# Reading a nanobody interface on a PqqD family chaperone

Our target is a lasso peptide biosynthesis chaperone of the PqqD family from Pseudomonas, possibly one domain of the full protein. Our starting design is a 113-residue nanobody, numbered sequentially along its chain and not by an antibody scheme.

Target: MSEITLSTHLSRVPDLIATEMDGDLVMMSIEKGQYFGIGGIGSRVWTLLETPMSIADLARIILQEYEVDEVTCQADLLTFAQDLLDHGVVRAS

Starting design: DVQLQASGGGSVQAGGSLRLSCVASQNVFGRGAAGWYRQVPGSQRERVALIFGSRTSYAGSVEGRFTISRDNAKNSIYLQMNNLKPEDSAVYYCRAEAFYSYWGQGTQVTVSS

Folding the sequences together gives this model.
């Protein structure tokens, strides 16, 4: 399995079912066949992915908007991106 | 899967104090914002206190009486509630806002006049 890095670009899978509930985004996991929710920083990342973006650029924007440590943010974003890939809601390039 | 367990609610006379605790099964409180919310039947859930990085904020109705704190080593947040009033009666929920949003199941606080 190729490991994603900060230079990896993410894009949304087309025709995805997603809805907003109580300020959180609820999405259908294609790979797991169940719904899951994201909120907080994850919701902001999803909004930014209206346009394909590198994980490095996502991290840069998140660091401008949130009071989080850079190294921790980058590591958490890579983990979150892998979760989105595993759920089949984004593609990597 | 991340689970949040809120506890410490109960019944207390007006003017009394309670301390709520919320423990997470994983380190989620140190990776974003965390907070306490409350809800009375028939009303929207109200944010009571928020901790984000080094900052805290409170609803105006509880400022000066409530204090949120976080212990990342114990995967926990707390709400110290002093000088409680009958209008503070509600179900209190903890929330973690990392890349995902997680909610506790709530703990009842009842303040008698």
């Amino acid at each position: 399995m190729s490991e994603i890095t900060l230079s990896t670009h993410l894009s949304r899978v087309p025709d995805l079912i997603a809805t907003e509930m109580d300020g959180d985004l609820v999405m259908m996991s294609i790979e797991k066949g169940q719904y899951f929710g994201i909120g907080g920083i994850g919701s902001r990342v999803w909004t930014l992915l209206e346009t394909p973006m590198s994980i490095a650029d996502l991290a840069r924007i998140i660091l401008q908007e949130y009071e989080v440590d850079e190294v921790t943010c980058q590591a958490d974003l890579l983990t979150f991106a892998q979760d989105l890939l595993d759920h089949g809601v984004v593609r990597a390039s | 899967d991340v689970q949040l367990q809120a506890s410490g609610g109960g019944s207390v006379q007006a003017g009394g104090s309670l301390r709520l605790s919320c423990v997470a099964s994983q380190n989620v409180f140190g990776r974003g914002a965390a907070g306490w919310y409350r809800q009375v039947p028939g009303s929207q859930r109200e944010r009571v206190a928020l901790i984000f990085g080094s900052r805290t904020s409170y609803a105006g109705s509880v400022e000066g009486r409530f204090t949120i704190s976080r212990d990342n080593a114990k995967n926990s947040i707390y709400l110290q509630m002093n000088n409680l009033k009958p209008e503070d009666s509600a179900v209190y929920y903890c929330r973690a806002e990392a890349f995902y949003s997680y909610w506790g199941q709530g703990t009842q606080v009842t303040v008698s006049s």

Every structure and binding outcome here is a computer prediction, with nothing measured.

The binder's CDR3 makes most of the starting contacts. Its F99 sits against the target's helical residues I41, G42, V45, D76, L77 and F80, while its Y100 lies against I38 and F80 and hydrogen-bonds to D83. The binder's A98 forms a backbone hydrogen bond with the target's I41, and its R95 and S101 both engage D24, on a target strand.

From CDR1, R31 forms a salt bridge with the target's D76. From CDR2, F52 rests on Y66 and S54 hydrogen-bonds to E67, both in a target loop.

Each mutant carries one edit to the binder and is compared with the template, meaning the best design so far.

## 1. A33S

Problem: What binding outcome do we expect from A33S, in CDR1?

Solution: Binding is likely comparable to the template's. Neither alanine nor serine makes a steady target contact here, so the added hydroxyl has no evident partner. A salt bridge appears between the binder's R55 and the target's E67, without a net gain. The template stays.

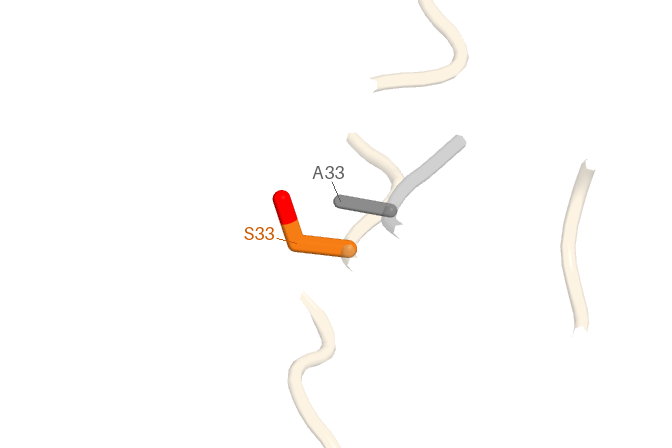
A33S is shown with the old side chain in gray and the new one in orange; target residues, blue in these close-ups, are too distant to be drawn. The close-ups each come from a single predicted structure, whose polar contacts are dashed; the text counts only contacts that most of the models share.

## 2. F99L

Problem: For binding, do we keep or toss F99L, in CDR3?

Solution: Toss; predicted binding worsens. Phenylalanine fills a largely hydrophobic site lined by the target's I41, V45, L77 and F80. The mutant cannot be placed reliably, so we can only infer that leucine, though also hydrophobic, fills the space less well than a flat ring.

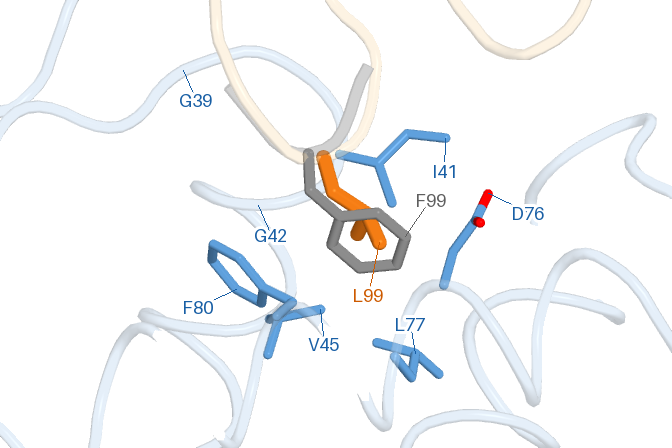
F99L is shown with target residues including I41, V45, L77 and F80.

## 3. Y100L

Problem: How does Y100L, in CDR3, look for binding?

Solution: Poor; modelled binding deteriorates. Tyrosine lays its ring against the target's I38 and F80 and hydrogen-bonds to D83. Leucine has neither ring nor hydroxyl, and either loss could matter. The mutant's position on the target is uncertain.

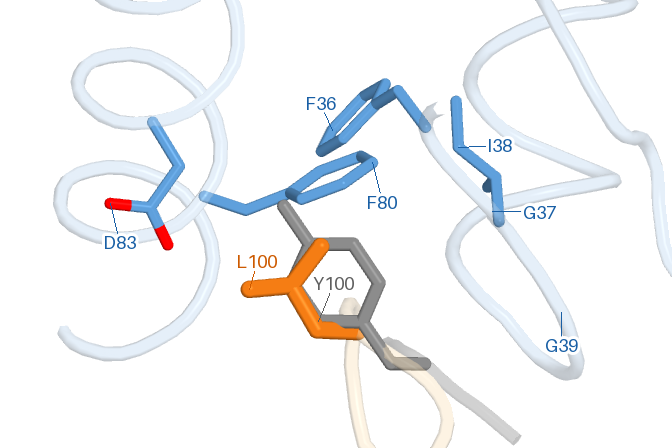
Y100L is shown with target residues including I38, F80 and D83.

## 4. F99Y

Problem: F99Y would impair recognition of the target. True?

Solution: Not true; recognition is predicted to stay steady. Tyrosine retains the contacts with the target's I41, G42, D76, L77 and F80, loses V45 and adds a backbone hydrogen bond to G39. The shared six-membered ring probably does the work. With no gain, the template retains F99.

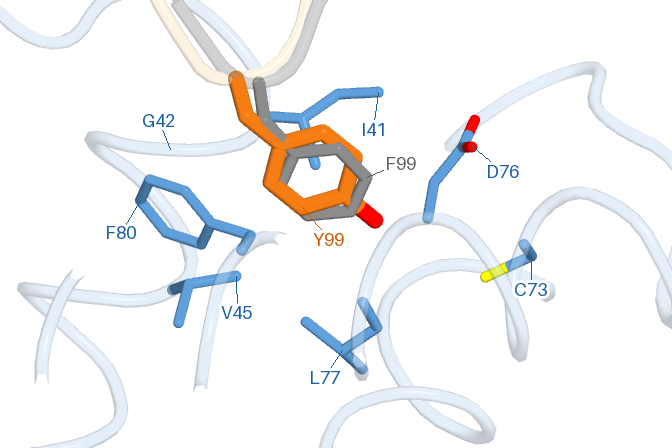
F99Y is shown with target residues including I41, G42, L77 and F80.

## 5. G53D

Problem: Would G53D, in CDR2, hurt how this binder sticks?

Solution: Yes, it is predicted to hurt. Glycine only grazes the target's E67, and the mutant has no dependable placement. A side chain may crowd this spot or strain the loop, and a negative charge beside glutamate could add repulsion.

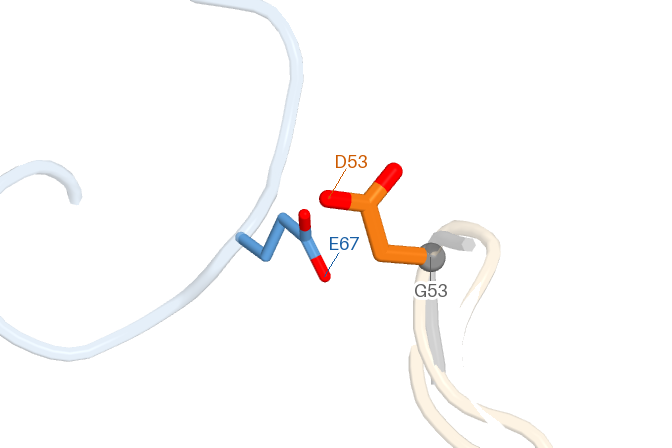
G53D is laid onto the earlier design's pose beside the target's E67.

## 6. R95K

Problem: What is the expected effect on binding of R95K, in CDR3?

Solution: Binding is likely improved. Lysine preserves arginine's salt bridge with the target's D24, and the binder's R55 gains one with E67. That second bridge also appeared with A33S without helping overall, so the contacts do not fully explain the gain. Perhaps lysine's smaller charged tip fits better. This mutant becomes the template.

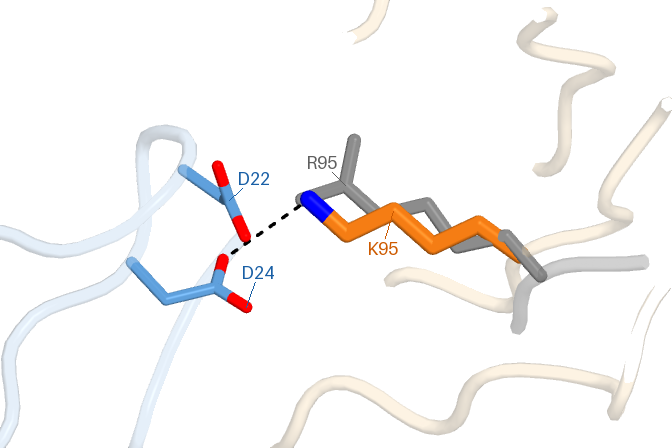
R95K is shown with the target's D22 and D24.

## 7. G32L

Problem: Is G32L, in CDR1, one to keep or toss?

Solution: Toss; predicted binding worsens sharply. Glycine lightly brushes the target's I41 and V68. Those hydrophobic neighbours might seem to invite leucine, yet no reliable binding arrangement emerges. There may be no room, or the loop may need glycine's backbone freedom.

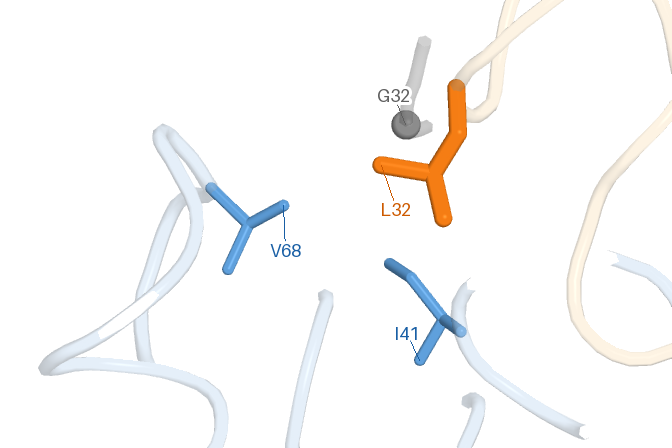
G32L is shown with the target's I41 and V68.

## 8. S101G

Problem: How do binding prospects look with S101G, in CDR3?

Solution: Very poor; computed binding falls steeply. Serine hydrogen-bonds to the target's D24, whereas glycine has no hydroxyl and makes a backbone more flexible. The mutant's placement is unresolved, but both changes could plausibly unsettle the neighbouring F99 and Y100.

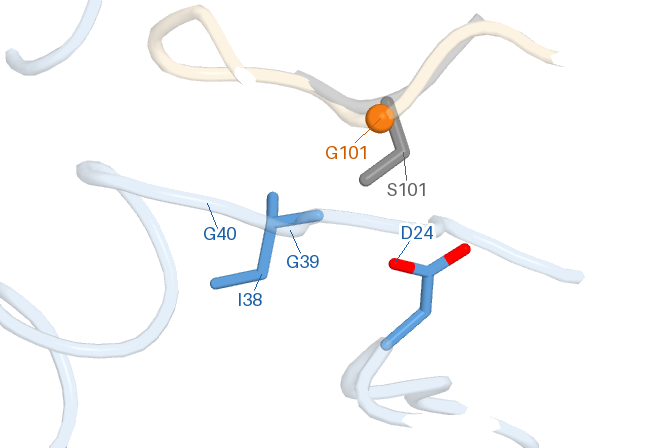
S101G is shown with the target's D24, I38, G39 and G40.

## 9. A98G

Problem: A98G, in CDR3, would impair recognition. True?

Solution: True; recognition is predicted to suffer. Alanine bonds to the target's I41 backbone to backbone, which glycine could do in principle. Yet the mutant cannot be positioned with confidence, suggesting that the methyl group helps hold the loop in shape.

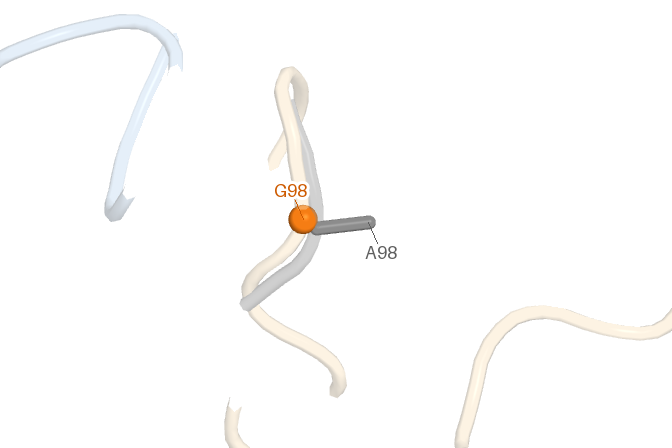
A98G is shown with no target residue near enough to draw.

## 10. F99D

Problem: Would F99D weaken the binder's hold?

Solution: Yes, it is predicted to hurt badly. In this template F99 contacts the target's I41, V45, D76, L77 and F80, and its backbone bonds to G42. The mutant has no trustworthy pose. Aspartate would presumably leave the hydrophobic site underfilled while burying a negative charge near D76.

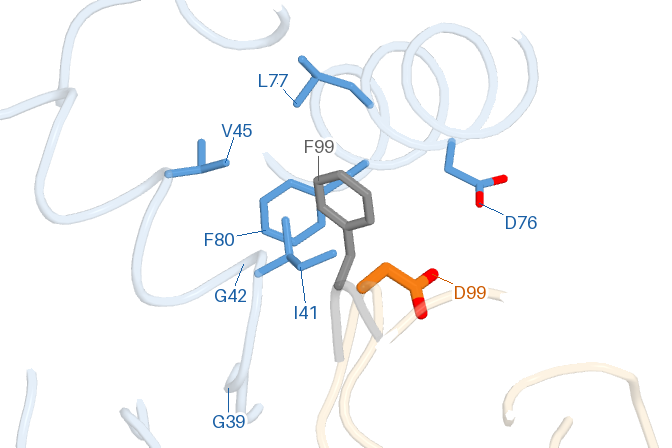
F99D is laid onto the earlier design's pose among target residues including I41, D76, L77 and F80.

## 11. R55I

Problem: What should we expect for binding from R55I, in CDR2?

Solution: Binding is likely impaired. Arginine forms a salt bridge with the target's E67, which the short, uncharged isoleucine cannot do. Where the mutant sits is unclear, but the result suggests that a long, positive side chain suits this acidic loop.

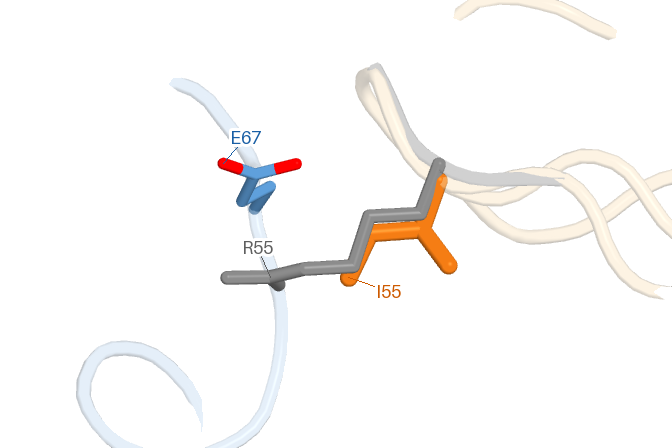
R55I is laid onto the earlier design's pose near the target's E67.

## 12. F52W

Problem: For binding, do we keep or toss F52W, in CDR2?

Solution: Keep; predicted binding improves. In the current template, phenylalanine merely skims the target's E67. Tryptophan rests against Y66 and hydrogen-bonds to the backbone of E65. Its ring NH is a donor that phenylalanine lacks, which may explain the gain. The template now carries R95K+F52W.

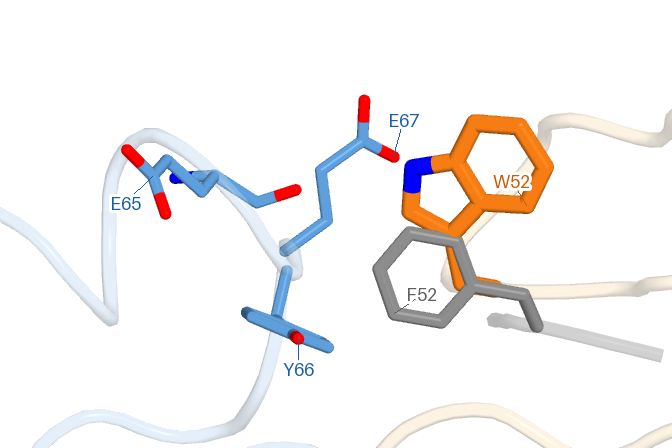
F52W is shown with the target's E65, Y66 and E67.

## 13. A98V

Problem: How does A98V look for binding?

Solution: Poor; binding is expected to decline. Valine preserves the backbone bond with the target's I41 and even adds one with G42, so the contacts do not explain the decline. Its branched side chain may fit the loop awkwardly.

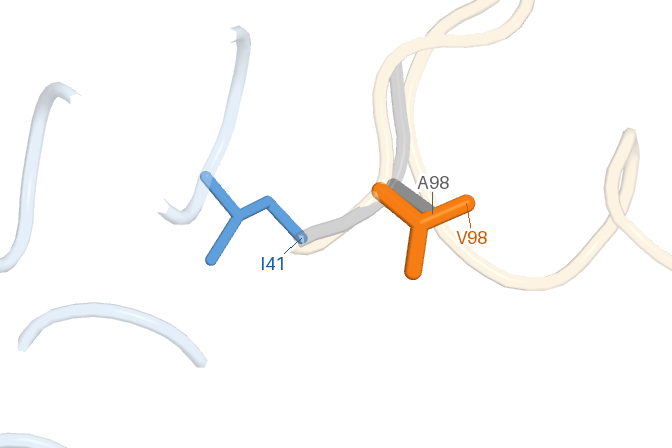
A98V is shown with the target's I41.

## 14. A98Y

Problem: A98Y would impair recognition. True?

Solution: True, according to the prediction. Tyrosine keeps the backbone bond to the target's I41, adds one to G42, lies against I41 and D76, and hydrogen-bonds to D76. The binder's K95 also reaches the backbone of D22.

However, the binder's S54 and R55 both lose their bonds to the target's E67. Local gains seem to come at CDR2's expense. Alanine outperforms glycine, valine and tyrosine here, and it stays.

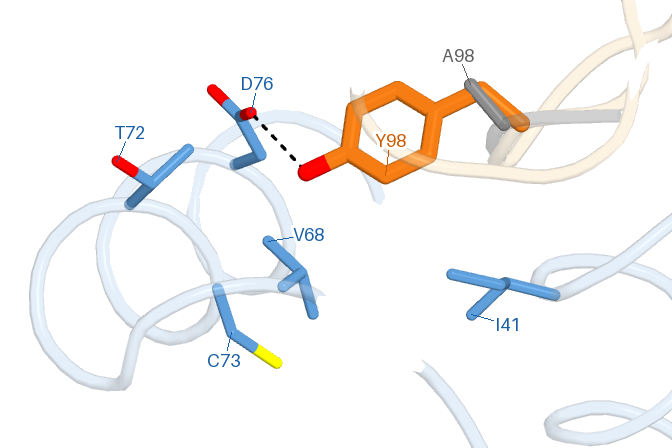
A98Y is shown with target residues including I41, T72 and D76.

## 15. F99W

Problem: Would F99W hurt how this binder sticks?

Solution: Yes, a large loss is predicted. Tryptophan touches the same target residues as phenylalanine, and the binder's Y100 gains contact with F36. But the binder's R31 loses its contact with the target's T72, and S54 and R55 lose their bonds to E67. The larger ring probably shifts the binder, so this site appears to want one six-membered ring.

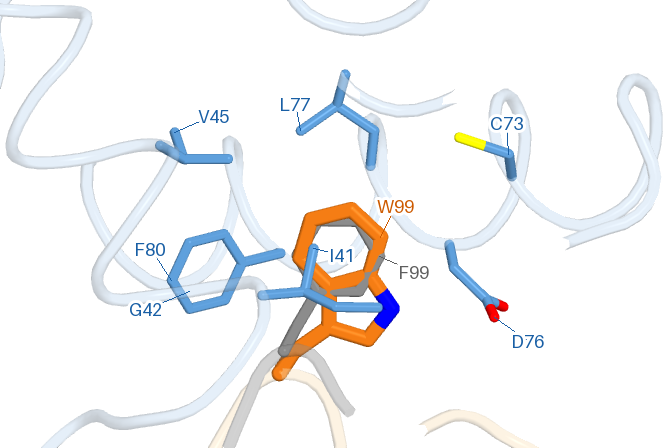
F99W is shown with target residues including I41, V45, L77 and F80.

## 16. W52N

Problem: What binding outcome do we expect from W52N, in CDR2?

Solution: Binding is likely much improved. Asparagine retains tryptophan's contact with the target's Y66 and its bond to the E65 backbone, and adds a bond to the E67 backbone. In CDR3, F99 gains contact with the target's C73, while S101 settles against G39 and bonds to the G40 backbone.

Across phenylalanine, tryptophan and asparagine, hydrogen bonding to this stretch of backbone seems to matter more than bulk. The template now carries R95K+F52N relative to the start.

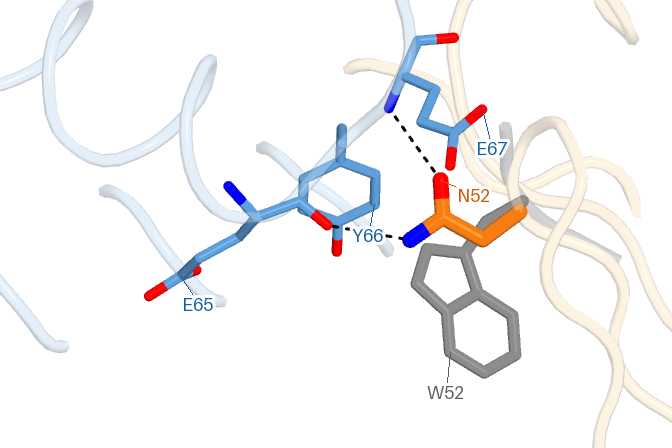
W52N is shown with the target's E65, Y66 and E67.

## 17. Y100D

Problem: Is Y100D one to keep or toss?

Solution: Toss; modelled binding drops sharply. Aspartate gives up tyrosine's contacts with the target's I38, F80 and D83 and only grazes G39. The binder's S101 also loses its bond to G40. Like leucine, aspartate lacks the ring and hydroxyl, and its charge probably sits badly near D83.

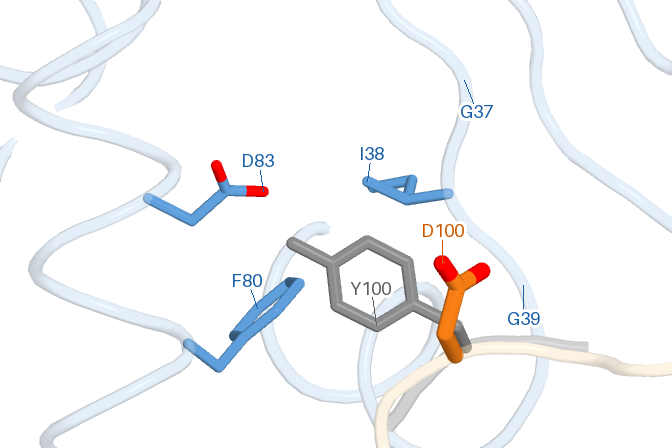
Y100D is shown with target residues including I38, G39, F80 and D83.

## 18. G53V

Problem: How does G53V look for binding?

Solution: Very poor; predicted binding deteriorates greatly. Valine presses against the target's E67, which glycine only brushes, and the binder's F99 gains contact with V45. Yet the binder's N52 loses its bond to the target's E65, A33 loses Y66, and R31 loses T72. With both aspartate and valine faring worse, this position probably has little tolerance for a side chain.

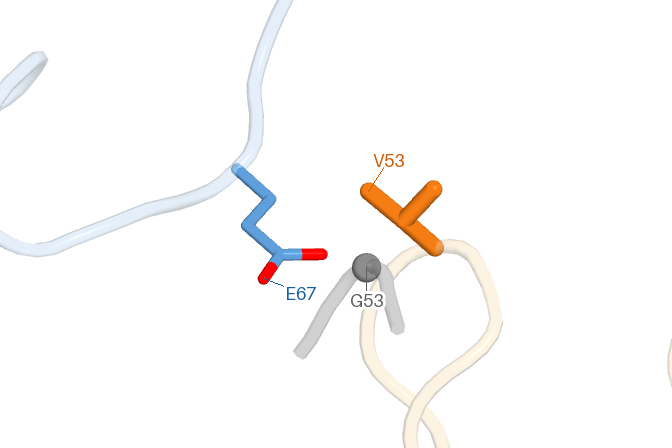
G53V is shown with the target's E67.

## 19. G30N

Problem: G30N, in CDR1, would impair recognition. True?

Solution: Not true; recognition is expected to hold steady. Both residues make only glancing contact with the target's V68. The binder's F99 gains V45 and its S101 loses G39, with little net effect. The template retains G30.

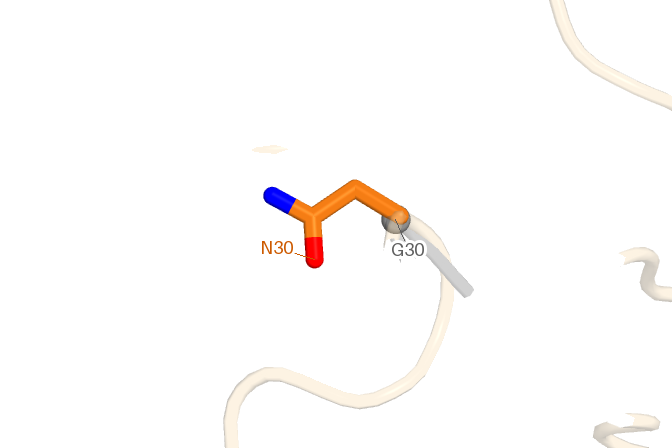
G30N is shown with no target residue close enough to draw.

## What this target wants

The best design is R95K+F52N, which has a confidently modelled interface and is predicted to bind far better than the start.

Final design: DVQLQASGGGSVQAGGSLRLSCVASQNVFGRGAAGWYRQVPGSQRERVALINGSRTSYAGSVEGRFTISRDNAKNSIYLQMNNLKPEDSAVYYCKAEAFYSYWGQGTQVTVSS

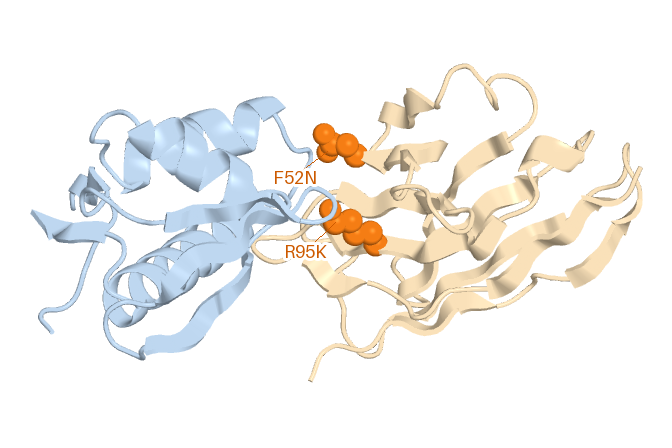
The final complex is shown with the target in pale blue, the binder in pale orange and the side chains that differ from the start as orange spheres.

In CDR3, the predictions favor phenylalanine or tyrosine at 99, against the target's I41, L77 and F80, and tyrosine at 100, spanning I38, F80 and D83. They favor alanine at 98, with its backbone bonded to I41. Around the target's D24, they prefer lysine to arginine at 95 and serine to glycine at 101. The binder's framework W103 also bonds to D24, and its R31 pairs with D76, though neither is tested by an edit.

In CDR2, they favor a compact hydrogen bonder, asparagine, at 52, facing the target's E65 to E67, with S54 and the positive R55 engaging E67.

They disfavor replacing the binder's glycines at 32 and 53, resizing 98, putting leucine or aspartate at 99 or 100, and enlarging 99 to tryptophan. Above all, they favor side chains that let CDR2 and CDR3 sit on the target together, since extra contacts in one place can cost established ones in another.